# Designing a minibinder against a bacterial SET domain-containing protein

The target is a bacterial SET domain-containing protein.

Target sequence: MISNESDARFYVAKSTIKGAGKGLFAKIAIAKGDKLEVLGVLVPAKSLADRCTTYADAYKFRIGKYLLIPTGLGGIANHCDTPNAKKIIKGSRVYLSALRDINKGEEVLYIYGAYAQKRFLKG

Starting minibinder sequence: SKISEYKLDQMIEDLIQEEAYEGEITEAKVEEILSYFGNFSKEEIKKIFEVFSRVVSENKKKNGGKPVTVDQESPEYKELVKKLKEEILPILQ

Modelled complex:
Amino acid sequence: MISNESDARFYVAKSTIKGAGKGLFAKIAIAKGDKLEVLGVLVPAKSLADRCTTYADAYKFRIGKYLLIPTGLGGIANHCDTPNAKKIIKGSRVYLSALRDINKGEEVLYIYGAYAQKRFLKG
Amino acid sequence: SKISEYKLDQMIEDLIQEEAYEGEITEAKVEEILSYFGNFSKEEIKKIFEVFSRVVSENKKKNGGKPVTVDQESPEYKELVKKLKEEILPILQ
């Protein structure tokens, strides 16, 4: 399968979070409640596909018995304790939803779940 | 221990996901999850575990024994989170 994920509302640049590498940024103003879908591949947790993709562990989103392995923009967003976005799970899909208006040029930041924090902090 | 609303929301989501994925959550797993969101006493962890277990059990009984939903836009999820917040916040104050 070939992914064509693209969303002109966002761009990738060096994160404002020291040491975090790249981050996700608003290219235009994003209204409160607007969503970016985190596109990716669902795999069963603890499956062969999960074990074969440990290089992506810090980016995986837990959805019950499954993990979403992101393939697009939503996977690059960084964690901050004072977020401007919220992770929302709806069915088998994950979205980043603006908690407030996000200005052009602001980094999109949300609070990681414990699963992602465990993998991210472990290094 | 005080916790921001944003951290509390995410912490509750992680507890619900663990319950949905593993079935009945353990106190040890509650302690592990909570450790990513704050410094909680053993007494706080035990009380949160007891509240979570009871509220989830009541939720499952109301829904015919089905596992708790992880669909955050569903009315069932929103009501579960609301009840959990109402009962957990006093423990942390």
């Amino acid at each position: 399968m070939i992914s064509n994920e693209s969303d002109a509302r966002f761009y990738v640049a060096k994160s404002t979070i020291k040491g975090a590498g790249k981050g996700l940024f608003a290219k235009i103003a994003i209204a409160k409640g607007d969503k970016l879908e985190v596109l990716g591949v669902l795999v069963p947790a603890k499956s062969l596909a999960d074990r074969c993709t440990t290089y992506a562990d810090a980016y995986k989103f837990r959805i019950g018995k499954y993990l979403l392995i992101p393939t697009g923009l939503g996977g690059i967003a960084n964690h901050c304790d004072t977020p401007n976005a919220k992770k929302i799970i709806k069915g088998s899909r994950v979205y980043l939803s603006a908690l407030r208006d996000i200005n052009k040029g602001e980094e999109v930041l949300y609070i990681y779940g414990a699963y992602a924090q465990k993998r991210f902090l472990k290094g | 221990s005080k916790i921001s609303e944003y951290k509390l929301d995410q912490m509750i989501e992680d507890l619900i996901q663990e319950e949905a994925y593993e079935g009945e959550i353990t106190e040890a797993k509650v302690e592990e999850i909570l450790s990513y969101f704050g410094n909680f006493s053993k007494e706080e962890i035990k009380k949160i575990f007891e509240v979570f277990s009871r509220v989830v059990s009541e939720n499952k009984k109301k829904n015919g024994g089905k596992p708790v939903t992880v669909d955050q836009e569903s009315p069932e999820y929103k009501e579960l989170v609301k009840k959990l917040k109402e009962e957990i916040l006093p423990i942390l104050q």

All structures and outcomes here come from computational prediction, and none has been checked by experiment.

## The binder's loop and first helix

Applied to the parent sequence, meaning the best design so far, T69S is predicted to be binding-neutral. Neither threonine nor serine at this binder loop position makes steady contact with the target, so the missing methyl group probably matters little. Binder Ile33 loses contact with target Ala114 at no evident cost. The parent sequence stays.

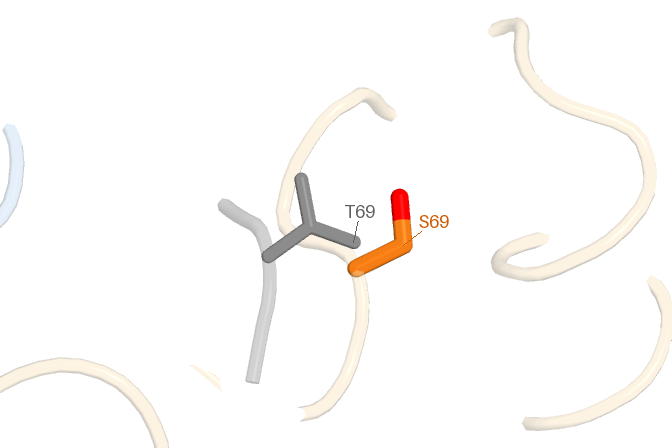
T69S, with no target residue near enough to draw; close-ups show the old side chain in gray, the new one in orange and target residues in blue. These views use one predicted model apiece and draw its polar contacts as dashes; only those that persist from model to model count as bonds in the text.

For Q17N, the prediction is that binding goes up. Gln17, in the binder's first helix, rests against target Arg62 and hydrogen-bonds to its backbone. Asn17 still rests there but bonds to the backbone of target Gly64, while binder Glu13 gains contact with target Ile89 and binder Tyr21 loses contact with Gly64. The shorter amide may fit this stretch of backbone better. Q17N joins the parent sequence.

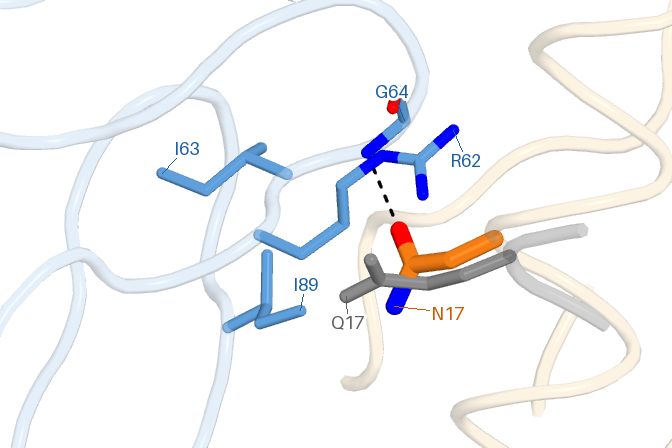
Q17N with target Arg62, Ile63, Gly64 and Ile89.

If you make Y6L in this binder, predicted binding rises. Both tyrosine and leucine at this first-helix position lie against target Pro83 and Leu99, and binder Lys7 loses contact with target Ile111. The contacts alone do not explain the gain, though a compact aliphatic side chain may suit this nonpolar patch better than a phenol ring. Y6L is carried forward.

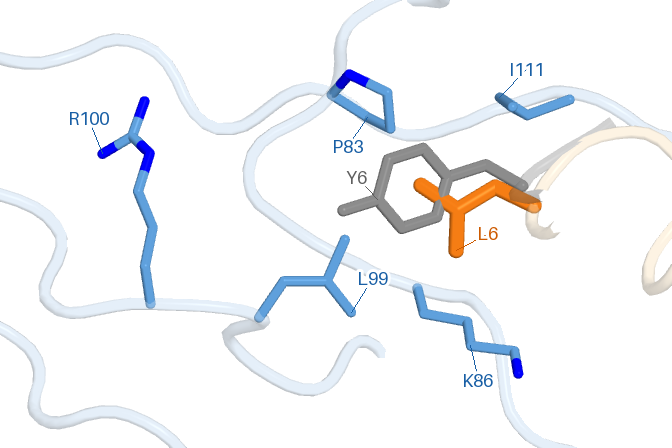
Y6L with target Pro83, Lys86, Leu99, Arg100 and Ile111.

## Along the first helix

The mutant combining K7H, Y21R and E31A has about the same predicted affinity as the parent sequence. Binder His7 exchanges the lysine's salt bridge to target Asp81 for a hydrogen bond and also touches target Ile111. Binder Arg21 lies against target Ala45 and Lys46 as the tyrosine does, but loses the hydrogen bond to Lys46 and brings positive charge near Lys46 and Arg62. Position 31, in the second helix, has no steady contact either way. Opposing effects could be cancelling, and none of the replacements is kept.

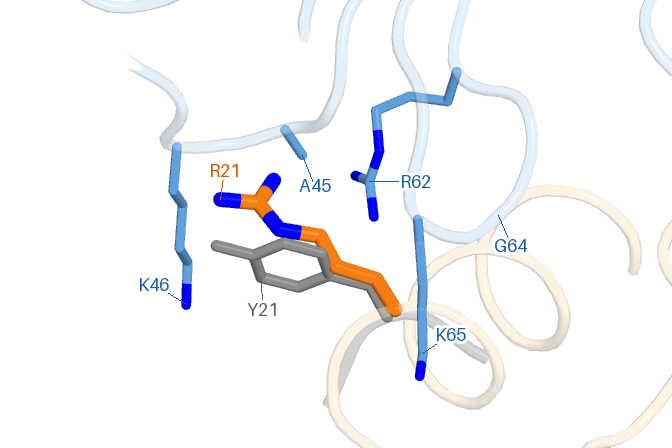
Y21R with target Ala45, Lys46, Arg62, Gly64 and Lys65.

With K7H alone, binding is expected to stay level with the parent sequence. Again the histidine hydrogen-bonds to target Asp81 and sits against Asp81 and Ile111. These contacts plausibly make up for the lysine's salt bridge, so a full positive charge seems unnecessary here. The mutant is set aside.

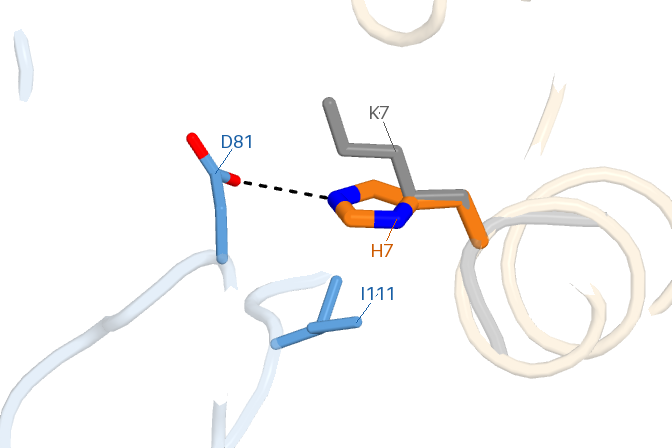
K7H with target Asp81 and Ile111.

Together, D14E, N17S and E18L seem to diminish predicted affinity. Binder Glu14 keeps the aspartate's contacts with target Gly113 and Ala114 and adds a salt bridge to target Arg62. Binder Ser17 hydrogen-bonds to Arg62 but gives up the bond to the Gly64 backbone, and binder Leu18 hardly reaches Arg62, where glutamate forms a salt bridge. Binder Asp9 also loses its salt bridge to target Lys86, which pairs with binder Glu13 instead. The lost polar contacts may outweigh the new ones, but no single replacement can be blamed. All are dropped.

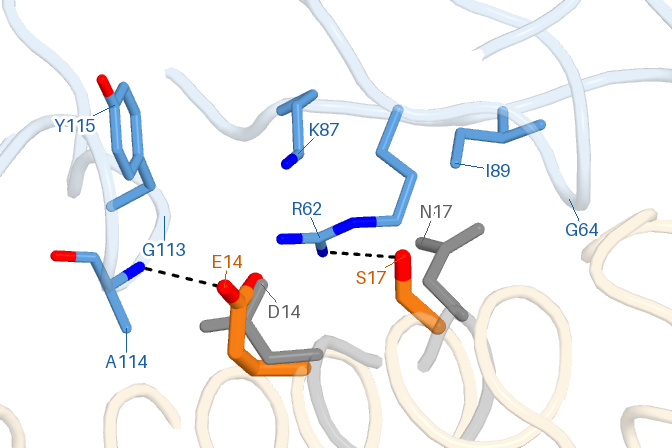
D14E and N17S with target Arg62, Gly64, Lys87, Ile89, Gly113, Ala114 and Tyr115.

Applied to the parent sequence, the set K7R, D9F and A20L is predicted to disfavor binding. Binder Arg7 preserves the salt bridge to target Asp81, and binder Leu20 settles against target Gly64, which alanine only grazes. Binder Phe9 still touches target Lys86 but cannot pair with its charge as aspartate does. That is one plausible cost, although the effects cannot be separated. The parent sequence stands.

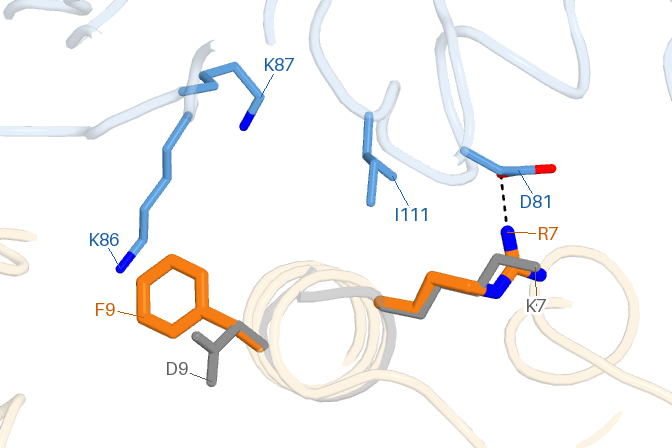
K7R and D9F with target Asp81, Lys86, Lys87 and Ile111.

For Y21R on its own, predicted binding is sharply down. Binder Tyr21 lies against target Ala45 and Lys46 and hydrogen-bonds to Lys46, whereas the mutant cannot be placed reliably on the target. Repulsion from target Lys46 and Arg62 may contribute, but the same arginine is tolerated alongside K7H and E31A, so its effect seems to depend on the rest of the binder. This mutant is discarded.

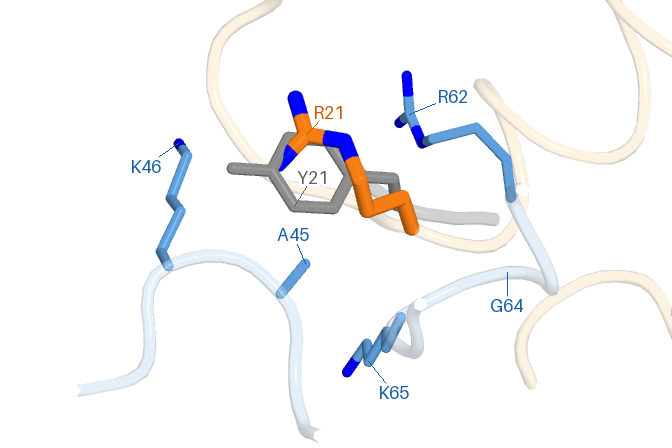
Y21R, laid onto the earlier design's pose, with target Ala45, Lys46, Arg62, Gly64 and Lys65.

If you make D9E, binding is predicted to go down. Binder Asp9 both nestles against target Lys86 and forms a salt bridge with it; Glu9 keeps only the salt bridge. Charge alone appears insufficient, and the shorter side chain may hold the pair more snugly. Asp9 stays.

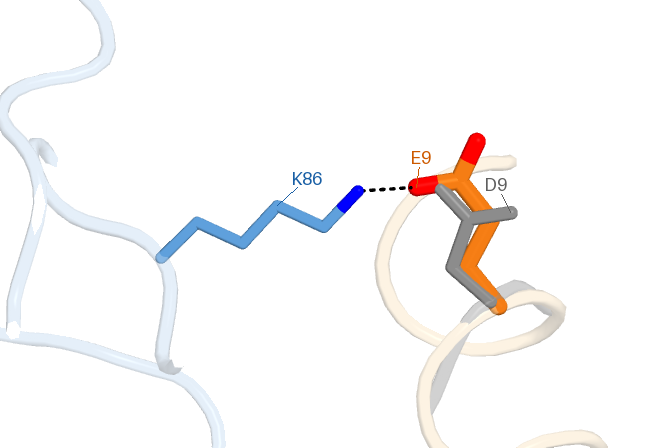
D9E with target Lys86.

## The helices around target Arg62, Ala114 and Lys118

The I33K mutant shows a predicted loss of affinity. Ile33, in the binder's second helix, makes a nonpolar contact with target Ala114. Lysine gives this up and puts positive charge near target Arg62, and either change could account for the decline. Isoleucine is retained.

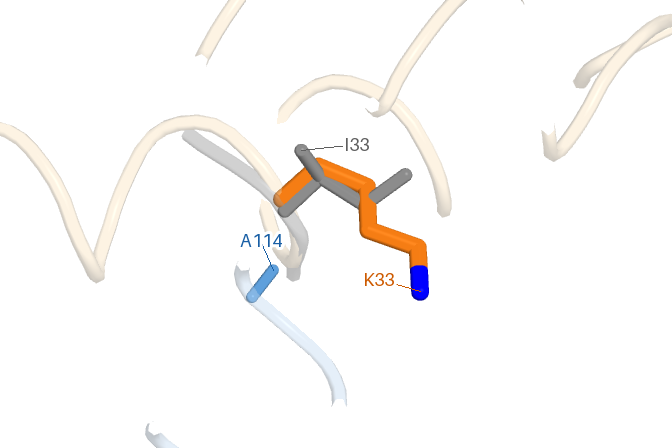
I33K with target Ala114.

With N17I, binding is expected to fall far below that of the parent sequence. Binder Ile17 still rests on target Arg62, but its side chain cannot hydrogen-bond to the Gly64 backbone as asparagine does. Binder Asp9 also sits less closely against target Lys86. Given the earlier gain over glutamine, this position seems to need a polar group with the right reach. Asn17 stays.

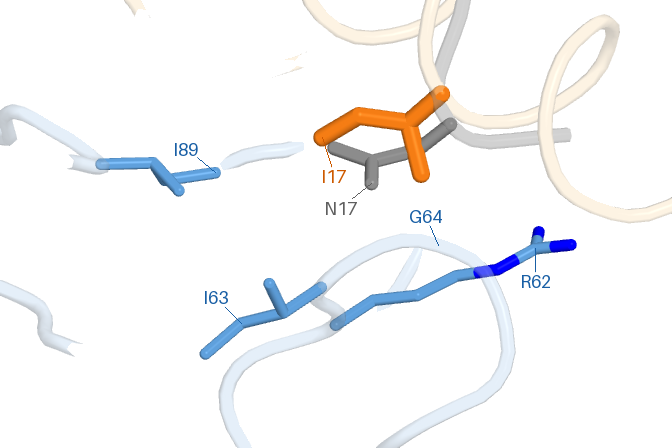
N17I with target Arg62, Ile63, Gly64 and Ile89.

Y21E seems to leave predicted affinity intact. Binder Glu21 trades the tyrosine's packing against target Ala45 and Lys46, and its hydrogen bond, for salt bridges to Lys46 and Arg62 and contact with Lys65. Complementary charge may roughly repay the lost ring, since salt bridges near solvent often yield little net energy. The replacement is not adopted.

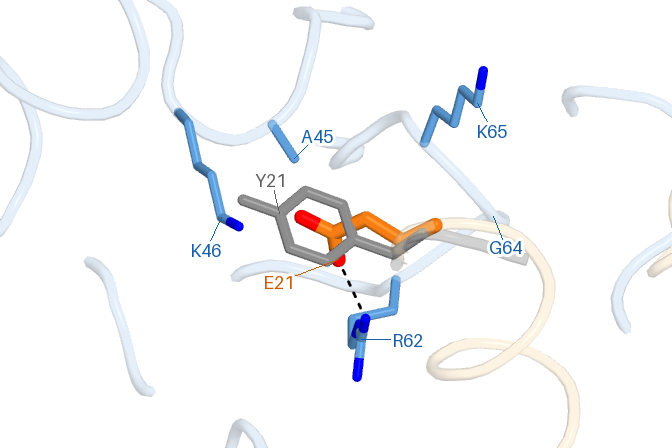
Y21E with target Ala45, Lys46, Arg62, Gly64 and Lys65.

Applied to the parent sequence, E32Q is computed to be binding-neutral. Glu32, in the binder's second helix, forms a salt bridge with target Lys118, while glutamine finds no steady partner. This ion pair apparently contributes little. The parent sequence is unchanged.

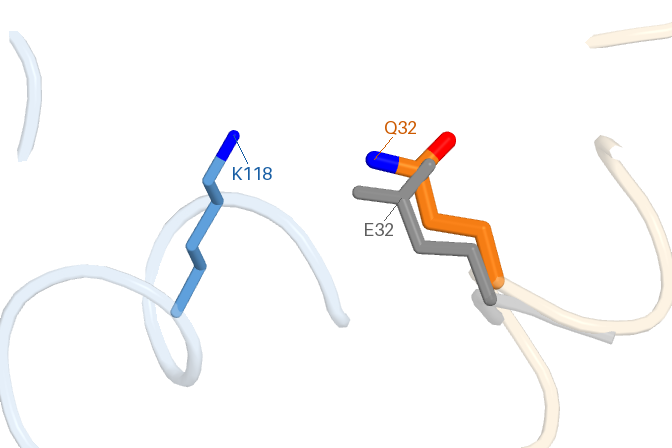
E32Q with target Lys118.

## The target's strands from Lys86 to Lys90

For D71N, the prediction is that binding is down. Asp71, in the binder's loop, lies against target Lys90 and Gly91 and hydrogen-bonds to the Gly91 backbone. Asparagine only brushes this region and loses the bond. The shapes are similar, so the negative charge may be what holds the loop here. Asp71 is kept.

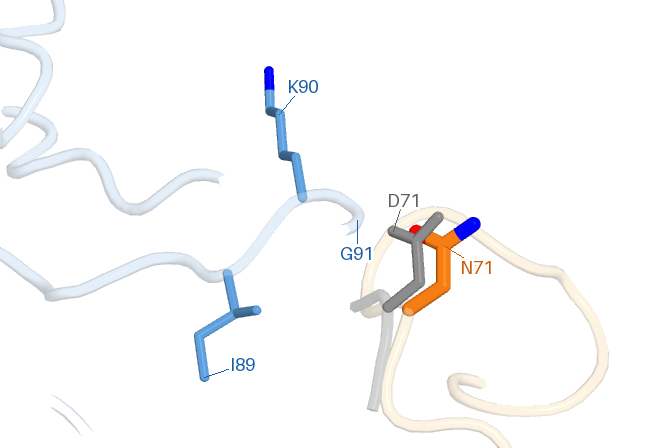
D71N with target Ile89, Lys90 and Gly91.

If you make D9N, predicted binding drops. The neutral amide loses the aspartate's salt bridge to target Lys86 and makes no steady contact at all. Taken with D9E, this suggests that binder position 9 needs both negative charge and a short side chain. The mutant is dropped.

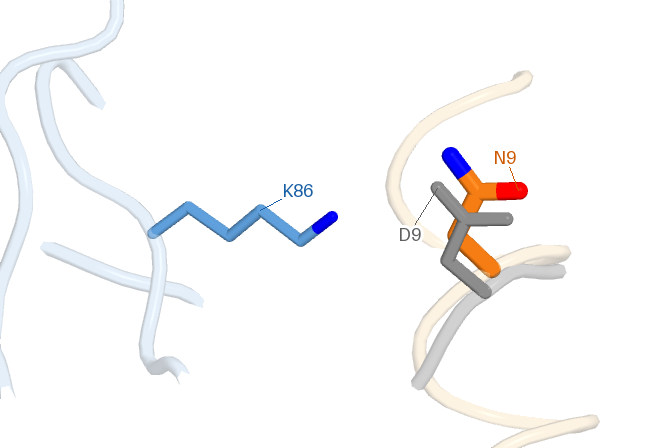
D9N with target Lys86.

The E73K mutant shows a large predicted loss of affinity. Glu73, in the binder's loop, forms a salt bridge with target Lys35 and lies against target Lys90. Lysine keeps the Lys90 contact but breaks the bridge, and binder Asp71 slips off Lys90. A positive side chain is probably unwelcome beside these lysines. Glu73 stays.

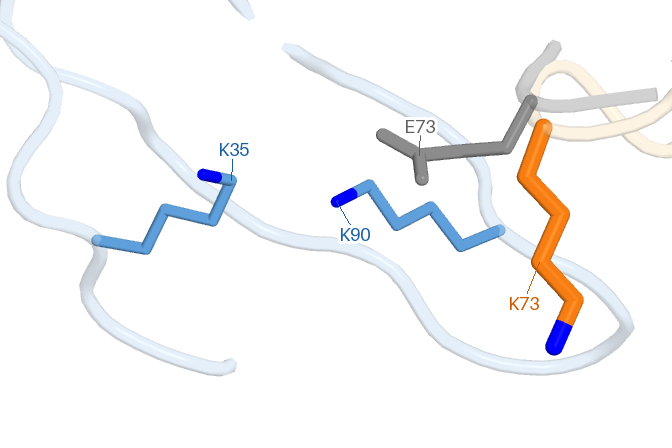
E73K with target Lys35 and Lys90.

## Across the first helix and the loop

When K7H, Y21R and V81E are combined, binding is expected to increase relative to the parent sequence. Binder His7 again replaces the salt bridge to target Asp81 with a hydrogen bond and reaches target Ile111. Binder Arg21 lies against target Ala45 and Lys46, despite the like charges nearby, and binder Asn17 adds a hydrogen bond to the target's Arg62 backbone. The binder's own position 81, in its fourth helix, has no steady contact as valine or glutamate.

The contacts do not readily explain the gain, since K7H alone is neutral and Y21R alone is strongly unfavorable. V81E might act indirectly, perhaps through overall charge, but it is never tried alone. All three replacements enter the parent sequence.

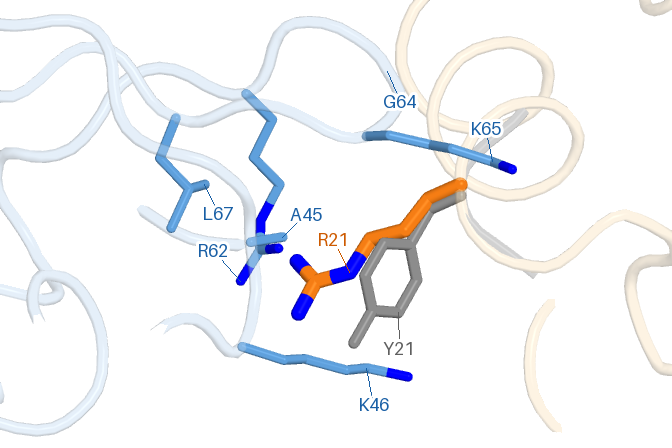
Y21R with target Ala45, Lys46, Arg62, Gly64, Lys65 and Leu67.

Together, Q10L, R21Q and Q72L seem to diminish predicted affinity greatly. Binder Leu10 keeps contact with target Ile111 but loses the glutamine's contacts with Tyr112 and Gly113. In the binder's loop, Leu72 retains the backbone pairing with target Ile89 but loses the side-chain hydrogen bond and packing there. Binder Gln21 escapes the charge repulsion and hydrogen-bonds to target Arg62 and the backbone of Gly64 and Tyr66, while binder His7 lets go of target Asp81. The losses may outweigh these new bonds, though the blame cannot be apportioned. None is kept.

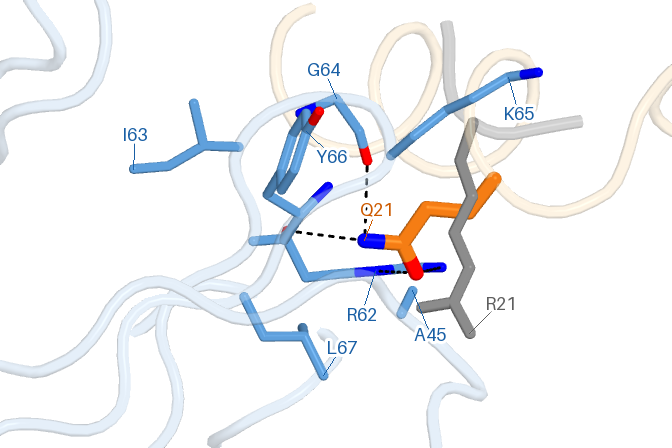
R21Q with target Ala45, Arg62, Ile63, Gly64, Lys65, Tyr66 and Leu67.

Applied to the parent sequence, D14Y is predicted to disfavor binding strongly. Binder Asp14 fits against target Gly113 and Ala114 and hydrogen-bonds to the Ala114 backbone. With tyrosine, no dependable complex emerges. The ring may be too bulky for a spot so near the target's main chain, and it lacks the carboxylate that makes the bond. Asp14 remains.

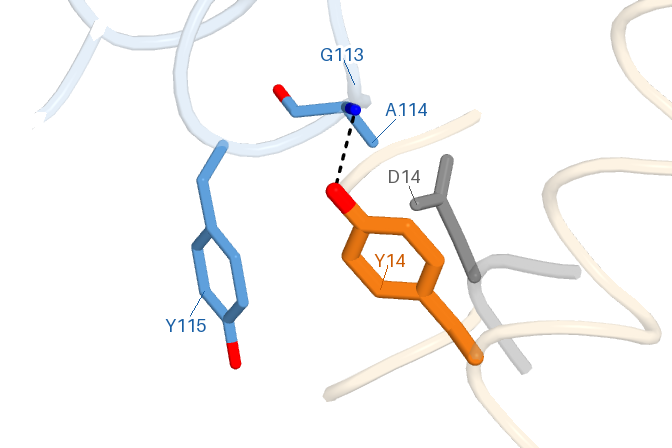
D14Y with target Gly113, Ala114 and Tyr115.

## What this target wants from a binder

The best design carries Y6L, K7H, Q17N, Y21R and V81E. It has a confidently modelled interface and is predicted to bind far better than the starting design.

Final sequence: SKISELHLDQMIEDLINEEAREGEITEAKVEEILSYFGNFSKEEIKKIFEVFSRVVSENKKKNGGKPVTVDQESPEYKELEKKLKEEILPILQ

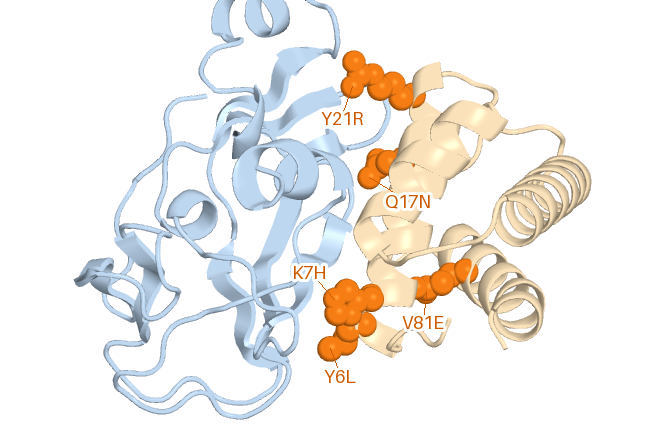
The whole final complex, with the target in pale blue, the binder in pale orange and side chains that differ from the start as orange spheres.

The binder's first helix and loop carry most of the interface. On the helix, the predictions favor a compact hydrophobic Leu6 against target Pro83 and Leu99, and a short acid, Asp9, against target Lys86. They favor polar side chains that reach the target's backbone: Asp14 at Ala114, and Asn17 at Arg62 and Gly64. In the loop, they favor acidic Asp71 and Glu73 beside target Lys35, Lys90 and Gly91. In the second helix, Ile33 is preferred to lysine. Binder Gln10 and Gln72 look worth keeping, although they are only changed together.

There is more freedom at binder position 7, where lysine and histidine both serve, and at positions 32 and 69. Position 21 accepts tyrosine or glutamate, but arginine only in company with other replacements.

The predictions argue against an aromatic ring at binder position 14, a hydrophobic residue at 17, lengthening or neutralizing Asp9, neutralizing Asp71, and placing lysine at 33 or 73, where it faces the target's own positive charges.